# Antibody substitutions at the surface of AmpR

The target is the HTH-type transcriptional activator AmpR from Enterobacteriaceae.

Target sequence: MSKRLPPLNALRVFDAAARHLSFTRAAEELFVTQAAVSHQIKSLEDFLGLKLFRRRNRSLLLTEEGQSYFLDIKEIFFAINRRDA

Starting antibody Fv, with each chain numbered sequentially: VH: EVQLQQSGAELVKPGASVKLSCKASGYTFTESRMHWVKQRPGQGLEWIGLIYAISGNAYYNEKFKTRATLTVDKSSSTAYMQLSSLTSEDSAVYYCARQKLLPLPYGMDVWGTGTTVTVSS VL: QIVLTQSPALMAASPGEKVTITCSVSSSVSSSFLHWYQQKSETSPKPWIYGASNLASGVPIRFSGSGSGTSYSLTISSLEAEDAATYYCQQYSSSSYTFGGGTKLEIK

Predicted starting complex, target first:
């Protein structure tokens, strides 16, 4: 598998987590545990070498990097769906 | 070799519109976003906007939002910028520049040759 | 609105000298999204440094970048004649791409 592409599952987890701003609600949507979501997000952050989320007063927020990446992820999922169609 | 070839110089009158092209080669056009950048003579670089090649979704600098339109033609791997209601302040070189989406968007890594637009009455 | 202020706007230095160009950002930005471009007369800009400190392909190792938050710099450890150019910093924050005003570097 190419080092240049993040795992597709990690990108799907990130998309859900960014939309909900909640690992618990992302886990509910994806039919996985919150721990699995957290681990996938950490794995993605380690792969990228940057933080995508931060906490403020118990709220989950996107970092500046996370906001930028979220915009690009929407286009990546559009491209993947179009390739499958 | 990755290349962005831009259309030739334009001489236009105030109030007119111009449509500039940027043809991509040497890479998969739909796996990137394309930026447009203005540079007036003797001045710095000014970001106009970007477009995602796969979707055609475009995002603009507010300064240009009402006058600039970014489009793509995926079948020809070509990006376009139309700029309307031209004034002398629009006389500049206009660059297209590619930015890859994956794994990370590392700056604008390939720049086009530039198109000179001269607005004169 | 993020403003990038480059200093100096114009400088001249002799071959072999150490050169430092600064980019001051009006509010803190991620170093991952702070980039530098080199532009020579009559040519398109070229990627030079990305993510504040990573050299683009083909950039000589005498170049380095550093910084975080609101203060970034590009350093040339020993100036060579071919380094004469204008250098631009550029950032992405809050869905906005902004360039610095440029630093024109001339050889004495």
């Amino acid at each position: 598998m190419s080092k240049r592409l993040p795992p597709l599952n990690a990108l799907r987890v990130f998309d859900a987590a960014a939309r909900h701003l909640s690992f618990t609600r992302a886990a509910e949507e994806l039919f996985v545990t919150q721990a699995a979501v957290s681990h996938q997000i950490k794995s993605l952050e380690d792969f990228l070498g940057l933080k995508l989320f931060r906490r403020r007063n118990r709220s989950l927020l996107l970092t500046e990097e996370g906001q930028s990446y979220f915009l690009d992820i929407k286009e990546i999922f559009f491209a993947i769906n179009r390739r499958d169609a | 070799e990755v290349q962005l070839q831009q259309s030739g110089a334009e001489l236009v009158k105030p109030g007119a519109s111009v449509k500039l092209s940027c043809k991509a080669s040497g890479y998969t056009f739909t796996e990137s976003r394309m930026h447009w950048v203005k540079q007036r003579p003797g001045q710095g670089l000014e970001w106009i906007g970007l477009i995602y090649a796969i979707s055609g979704n475009a995002y603009y600098n507010e300064k240009f939002k009402t006058r600039a339109t970014l489009t793509v033609d995926k079948s020809s791997s070509t990006a376009y910028m139309q700029l309307s209601s031209l004034t002398s302040e629009d006389s500049a070189v206009y660059y297209c520049a590619r930015q890859k989406l994956l794994p990370l968007p590392y700056g604008m890594d390939v720049w086009g040759t530039g198109t000179t637009v001269t607005v004169s009455s | 609105q993020i403003v990038l202020t480059q200093s100096p706007a114009l400088m001249a230095a002799s071959p072999g000298e150490k050169v430092t160009i600064t980019c001051s950002v009006s509010s803190s930005v991620s170093s991952s999204f702070l980039h530098w471009y080199q532009q020579k007369s009559e040519t398109s800009p070229k990627p030079w440094i990305y993510g504040a400190s990573n050299l683009a392909s083909g950039v000589p190792i005498r170049f380095s970048g550093s910084g975080s938050g609101t203060s970034y710099s590009l350093t040339i450890s020993s100036l060579e004649a071919e380094d004469a150019a204008t250098y631009y910093c550029q950032q992405y924050s809050s869905s906005s791409y902004t360039f610095g005003g440029g630093t024109k570097l001339e050889i004495k």

All structures and binding outcomes described here come from prediction rather than experiment.

## 1. H:R33L + L:Y92F

With H:R33L + L:Y92F, computed binding stays about the same. (H: and L: mark the binder's heavy and light chains, and residues without a prefix belong to the target.) In CDR-H1, H:Arg33 forms a salt bridge with Asp72, which the neutral leucine only grazes. In CDR-L3, phenylalanine rests against Ser68 just as H-bond-capable L:Tyr92 does. H:Ile54 also gains a contact with Ile76.

The salt bridge appears dispensable in this setting, perhaps because a charged pair repays little more than the cost of stripping away its water, or because the new packing compensates. The starting design remains the template, the best design so far and the basis for the next candidate.

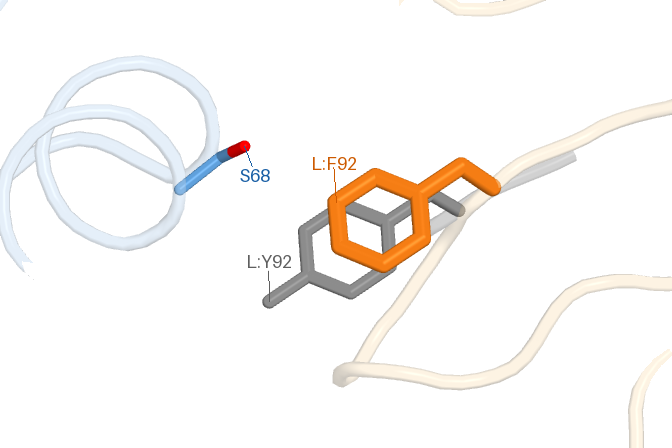
L:Y92F beside target Ser68, with the old side chain in gray, the new one in orange and the target in blue. Dashes in these pictures mark polar contacts in a single prediction; the text follows the consensus of the predictions, so the two can differ.

## 2. H:Y52G

The substitution H:Y52G is predicted to destabilize the complex severely. H:Tyr52, in CDR-H2, lays its ring across Leu71, Asp72 and Glu75 on a target helix and hydrogen-bonds to Asp72. Glycine offers neither a ring nor a hydroxyl, and it makes the backbone more flexible. The candidate cannot be placed reliably on the target, which suggests that this side chain is an anchor. The template is unchanged.

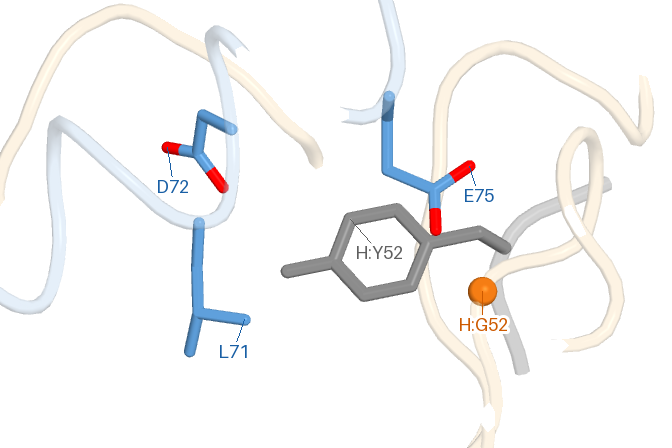
H:Y52G with target Leu71, Asp72 and Glu75.

## 3. H:S55R + H:N57M + H:P105R

Computed binding goes down with H:S55R + H:N57M + H:P105R. In the template, CDR-H2 residues H:Ser55 and H:Asn57 both hydrogen-bond to Glu75, and the serine also touches Phe78. H:Pro105, in CDR-H3, has no consistent contact.

The prediction gives no dependable arrangement for the new side chains. Methionine cannot replace the asparagine's hydrogen bond, arginine needs far more room than serine, and losing proline may loosen the loop. Any of these could be responsible, and none of the substitutions is kept.

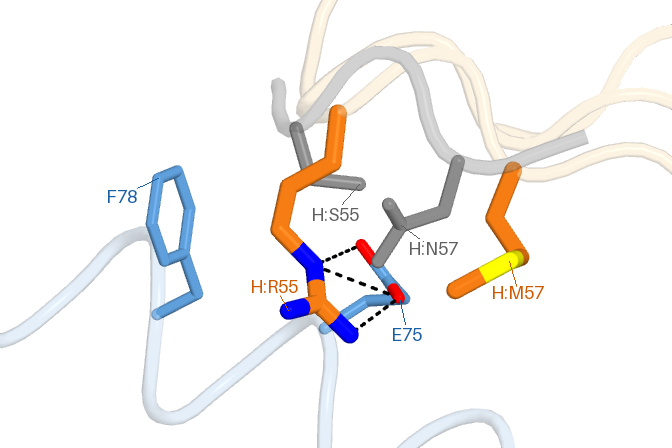
H:S55R and H:N57M with target Glu75 and Phe78.

## 4. H:Y52H + H:S55W + H:L102Y

The candidate H:Y52H + H:S55W + H:L102Y is predicted to bind far worse, and its position on the target is uncertain. Histidine puts a smaller, more polar ring where H:Tyr52 covers Leu71, Asp72 and Glu75. Tryptophan replaces the compact H:Ser55 beside Glu75 and Phe78. In CDR-H3, tyrosine replaces a leucine that nestles against the nonpolar Leu5, Pro6 and Ile76.

Lost coverage at the first site and crowding at the others are plausible causes, but they cannot be separated. The template stands.

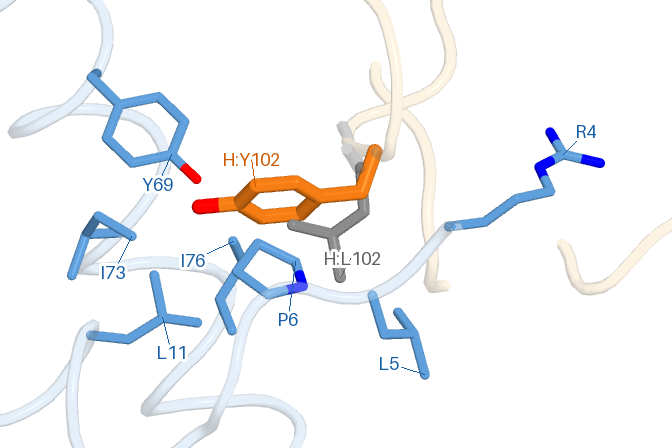
H:L102Y laid onto the earlier design's pose, with target Arg4, Leu5, Pro6, Leu11, Tyr69, Ile73 and Ile76.

## 5. H:Y52E + H:L104Y

Together, H:Y52E + H:L104Y are predicted to diminish binding sharply. No trustworthy complex emerges, so the explanation rests on the template's contacts. Glutamate removes the ring at H:52 and brings a negative charge to a site bordered by Asp72 and Glu75, where repulsion is likely. H:Leu104, in CDR-H3, lies against Leu48, Leu50 and Tyr69, and this pairing does not reveal how tyrosine alone would fare there. Both substitutions are dropped.

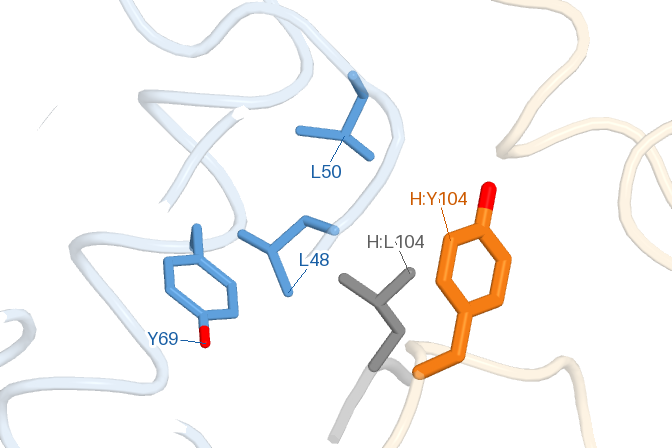
H:L104Y laid onto the earlier design's pose, with target Leu48, Leu50 and Tyr69.

## 6. H:P103M

With H:P103M, computed binding goes up by a large margin. The residue's own contacts do not explain this: H:Pro103 skims Arg4, Leu48 and Tyr69, while methionine only brushes Arg4.

The gains lie elsewhere. The neighboring H:Leu102 forms a backbone hydrogen bond to Asp72, H:Ile54 reaches Ile76, and H:Tyr59 meets Glu75. Proline restricts the backbone, so replacing it may let CDR-H3 settle against the helix and bring CDR-H2 closer too. This candidate becomes the template.

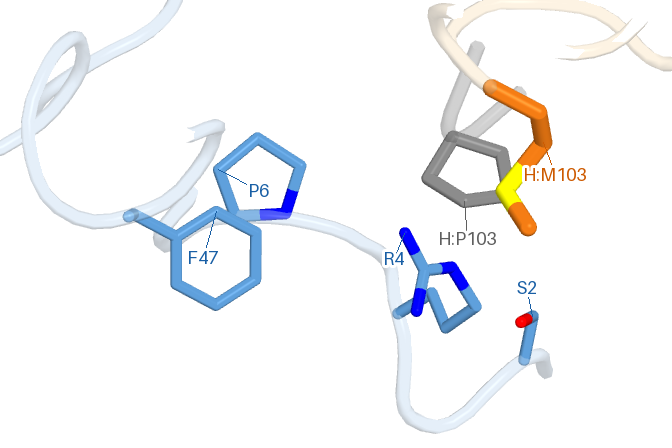
H:P103M with target Ser2, Arg4, Pro6 and Phe47.

## 7. H:L104Y

On its own, H:L104Y is predicted to leave binding essentially unchanged. In the current template, H:Leu104 contacts Leu50, Glu65 and Tyr69, and tyrosine retains only Leu50. H:Pro105 picks up a contact with Leu50, while H:Leu101 loses one with Ile76.

The loop seems to accommodate the ring by trading contacts. That tolerance points to H:Y52E as the likelier cause of the drop in candidate 5, although the templates differ. The template keeps its leucine.

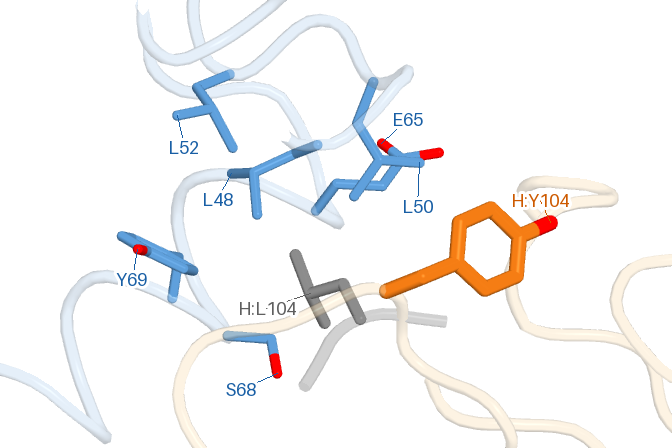
H:L104Y with target Leu48, Leu50, Leu52, Glu65, Ser68 and Tyr69.

## 8. L:S30H

The substitution L:S30H is predicted to diminish binding. L:Ser30, in CDR-L1, hydrogen-bonds to Glu65. Histidine preserves that bond and adds packing against the same glutamate, but L:Ser32 loses its own contact with it. The larger ring may hold the rest of the loop away, so that a local gain comes at a neighbor's expense. Serine stays.

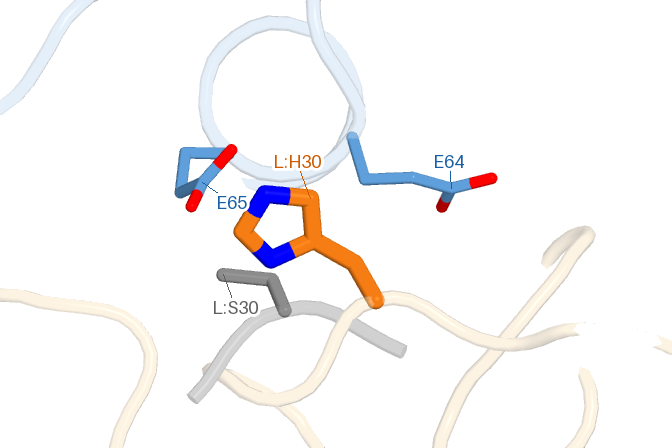
L:S30H with target Glu64 and Glu65.

## 9. H:L102N

Computed binding falls steeply with H:L102N. In the template, H:Leu102 fits among Leu5, Tyr69, Asp72, Ile73 and Ile76, with its backbone hydrogen-bonded to Asp72. Asparagine holds on to only Leu5 and Tyr69, and the backbone bond disappears. H:Ile54 and H:Leu101 both lose Ile76, and H:Tyr59 loses Glu75, although H:Ile54 now touches that glutamate.

Asparagine is close to leucine in size, so polarity is the probable fault. Its amide would give up water for a largely hydrophobic hollow with few bonding partners. The template retains leucine.

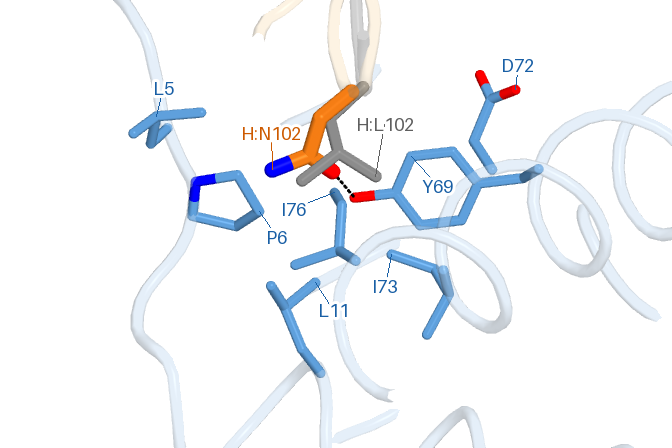
H:L102N with target Leu5, Pro6, Leu11, Tyr69, Asp72, Ile73 and Ile76.

## 10. H:L101G + H:Y106W + L:S93M

The combination H:L101G + H:Y106W + L:S93M is predicted to bind worse. In CDR-H3, H:Leu101 covers Asp72 and Ile76, which glycine scarcely reaches, and neither tyrosine nor tryptophan at H:106 makes a lasting contact. In CDR-L3, methionine turns the serine's faint contact with Glu64 into real packing.

Elsewhere, H:Tyr52 gains Ile76 and the H:Leu102 backbone bonds to Tyr69, but H:Arg33 loses its bond to the Ser68 backbone and H:Ser55 leaves Phe78. Removing the leucine is a reasonable suspect, though it is not tested alone. The candidate is set aside.

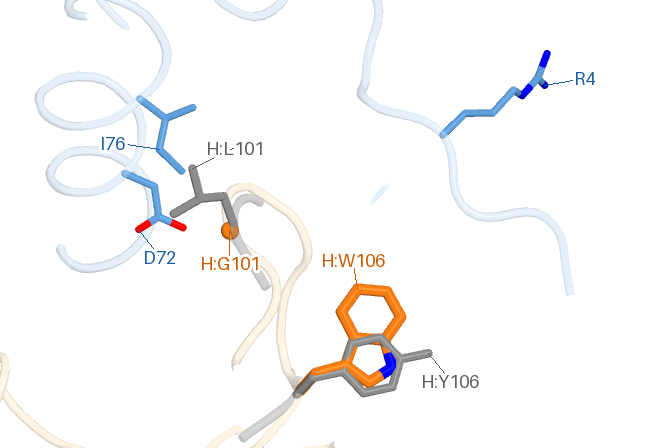
H:Y106W and H:L101G with target Arg4, Asp72 and Ile76.

## 11. H:Y52F + L:F33L

The pair H:Y52F + L:F33L is predicted to stabilize the complex. Phenylalanine at H:52 covers Leu71, Asp72 and Glu75 as tyrosine does, without the hydrogen bond to Asp72. In CDR-L1, leucine keeps the contacts of L:Phe33 with Glu64 and Glu65 but gives up Ser68.

The contacts show only losses, so they do not account for the improvement, and neither substitution can claim it alone. The result does suggest that the ring at H:52 matters more than its hydroxyl. Both substitutions enter the template.

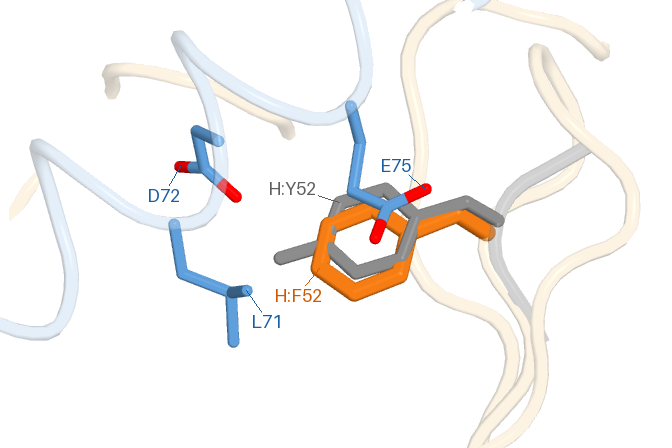
H:Y52F with target Leu71, Asp72 and Glu75.

## 12. H:F52K

With H:F52K, the binder is predicted to bind much worse. Lysine forms salt bridges with Asp72 and Glu75, but of the surface that phenylalanine covers, it lies against only Glu75. H:Arg33 loses its hydrogen bonds to Ser68, and H:Ser55 exchanges packing with Phe78 for packing with Glu75.

Complementary charge appears to be a poor substitute for a flat ring here. A flexible lysine leaves Leu71 uncovered and may compete with H:Arg33 for Asp72. Phenylalanine remains in the template.

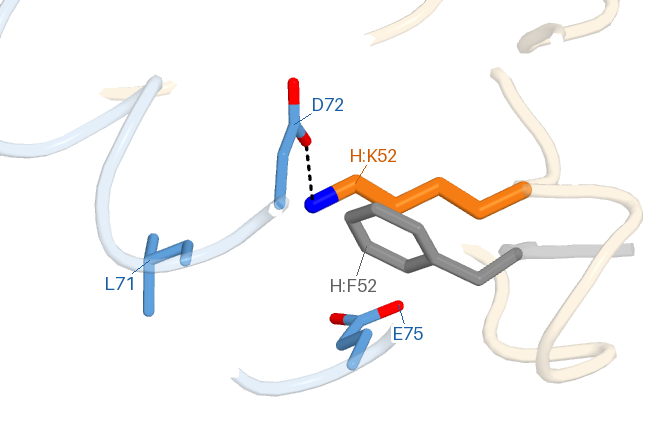
H:F52K with target Leu71, Asp72 and Glu75.

## 13. H:N57R + H:L104Y + H:Y106F

The candidate H:N57R + H:L104Y + H:Y106F is predicted to boost binding. Arginine at H:57 replaces the asparagine's hydrogen bond to Glu75 with a salt bridge and extends its packing to Phe78. Tyrosine at H:104 again keeps Leu50 while releasing Glu65 and Tyr69. Whereas H:Tyr106 only grazes Lys3, phenylalanine lies against Leu50, Glu65, Ser68 and Tyr69, taking over the surface vacated by H:104. In addition, H:Ser55 packs against Glu75, and the H:Leu102 backbone bonds to Tyr69.

Since H:L104Y alone is neutral in candidate 7, the gain probably involves H:57, H:106 or cooperation between the CDR-H3 rings. Unlike lysine at H:52, this arginine supplies a positive charge while leaving the anchoring ring in place. All three substitutions are carried forward.

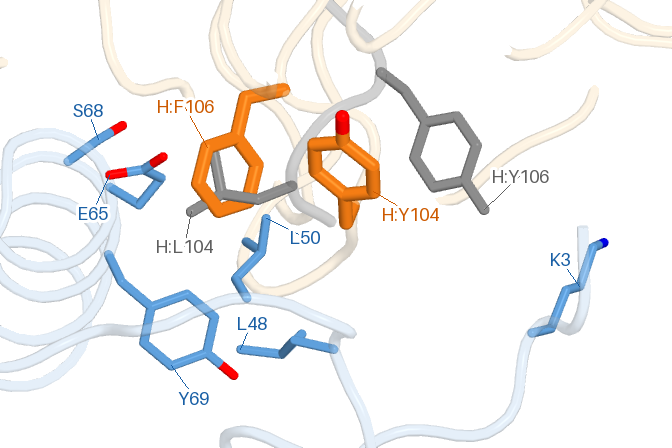
H:L104Y and H:Y106F with target Lys3, Leu48, Leu50, Glu65, Ser68 and Tyr69.

## 14. H:F52W + H:S55Y

Computed binding goes down markedly with H:F52W + H:S55Y. Tryptophan keeps Glu75 but loses Leu71 and Asp72. Tyrosine at H:55 touches Ala79, abandoning the serine's hydrogen bond to Glu75 and its packing with Glu75 and Phe78. H:Ile54 also parts from Ile76, and H:Tyr59 loses its packing with Glu75.

Enlarging both residues probably pushes CDR-H2 out of its close fit, though the share due to each is unknown. The template is retained.

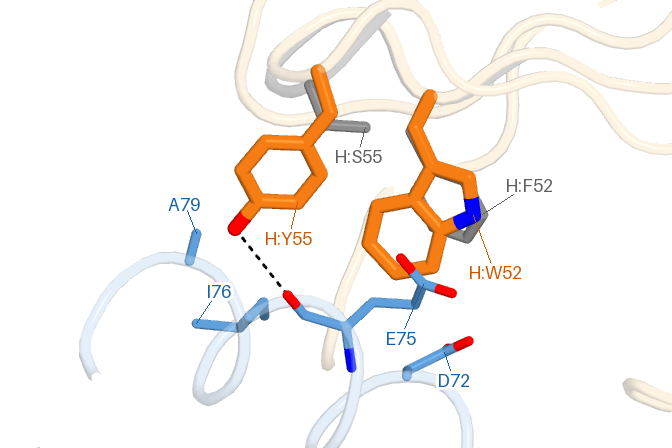
H:S55Y and H:F52W with target Asp72, Glu75, Ile76 and Ala79, the old binder laid onto the new pose.

## 15. H:F52L + L:S94K

The substitutions H:F52L + L:S94K are predicted to destabilize the complex greatly. Leucine at H:52 still reaches Leu71 and Glu75 but misses Asp72. In CDR-L3, the backbone hydrogen bond from L:Ser94 to Glu64 is lost, and lysine finds no stable partner despite the acidic surface nearby. H:Arg57 loses Phe78, and H:Tyr59 no longer packs against Glu75.

Hydrophobicity without a flat ring may be insufficient at H:52, but the disturbed light-chain contact could also contribute. Neither substitution is adopted.

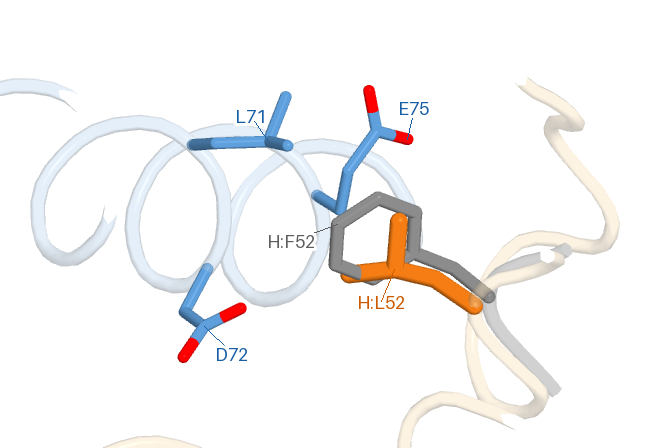
H:F52L with target Leu71, Asp72 and Glu75.

## 16. H:R33G + L:L33A

The pair H:R33G + L:L33A is predicted to diminish binding drastically, leaving no credible placement on the target. In the template, H:Arg33 hydrogen-bonds to the side chain and backbone of Ser68 and pairs with Asp72, while L:Leu33 rests on Glu64 and Glu65.

Leucine at H:33 is tolerated in candidate 1, so lost charge alone is an unlikely explanation. Removing bulk from both chains may leave gaps along the helix, and glycine may also loosen CDR-H1. The template is unchanged.

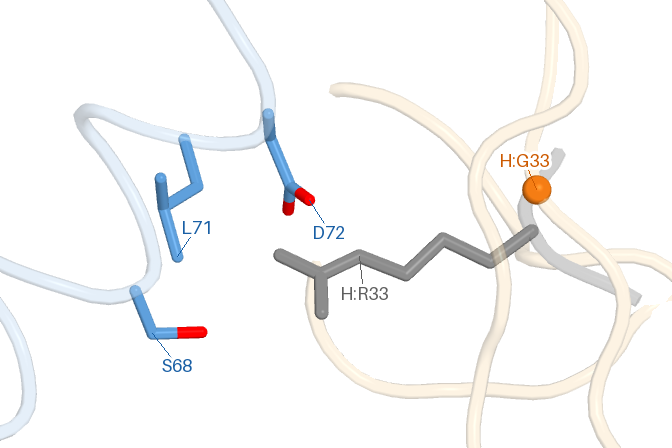
H:R33G with target Ser68, Leu71 and Asp72.

## The resulting design

Candidate 13 is the best overall, carrying H:Y52F + H:N57R + H:P103M + H:L104Y + H:Y106F + L:F33L. It is predicted to bind far better than the starting design, and its interface is modelled with confidence.

Final sequences: VH: EVQLQQSGAELVKPGASVKLSCKASGYTFTESRMHWVKQRPGQGLEWIGLIFAISGRAYYNEKFKTRATLTVDKSSSTAYMQLSSLTSEDSAVYYCARQKLLMYPFGMDVWGTGTTVTVSS VL: QIVLTQSPALMAASPGEKVTITCSVSSSVSSSLLHWYQQKSETSPKPWIYGASNLASGVPIRFSGSGSGTSYSLTISSLEAEDAATYYCQQYSSSSYTFGGGTKLEIK

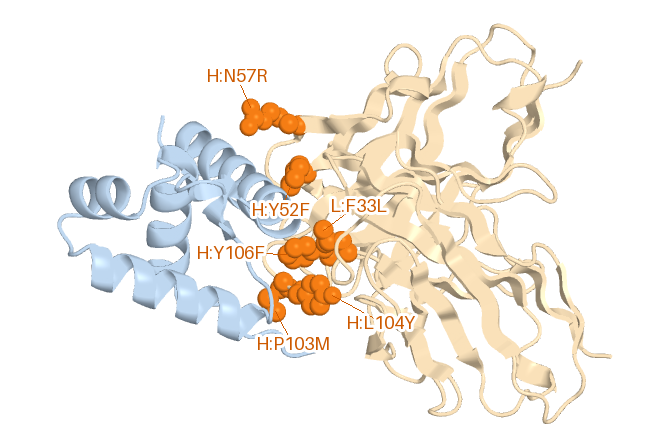
The final complex, with the target in pale blue, the binder in pale orange and side chains that differ from the start as orange spheres.

## What the predictions favor

The interface centers on the target helix running from Glu64 past Ala79. The predictions favor a six-membered aromatic ring at H:52, spanning Leu71, Asp72 and Glu75, and a hydrophobic leucine at H:102, set against Tyr69, Ile73 and Ile76. Replacing proline with methionine at H:103 gives the largest predicted gain, apparently through the fit of the loop.

With less certainty, because the substitutions come in groups, they favor arginine at H:57 beside Glu75, phenylalanine at H:106 near Leu50 and Tyr69, leucine at H:101 and substantial side chains at H:33 and L:33. H:104 accepts leucine or tyrosine. Serines suit the sites facing glutamates at L:30 and, more tentatively, H:55 and L:94.

The predictions discourage glycine or charge at H:52, a polar amide at H:102, bulky residues at H:55 or L:30, and trimming contact residues to glycine or alanine. On this acidic helix, a salt bridge appears useful only when the packing around it is preserved.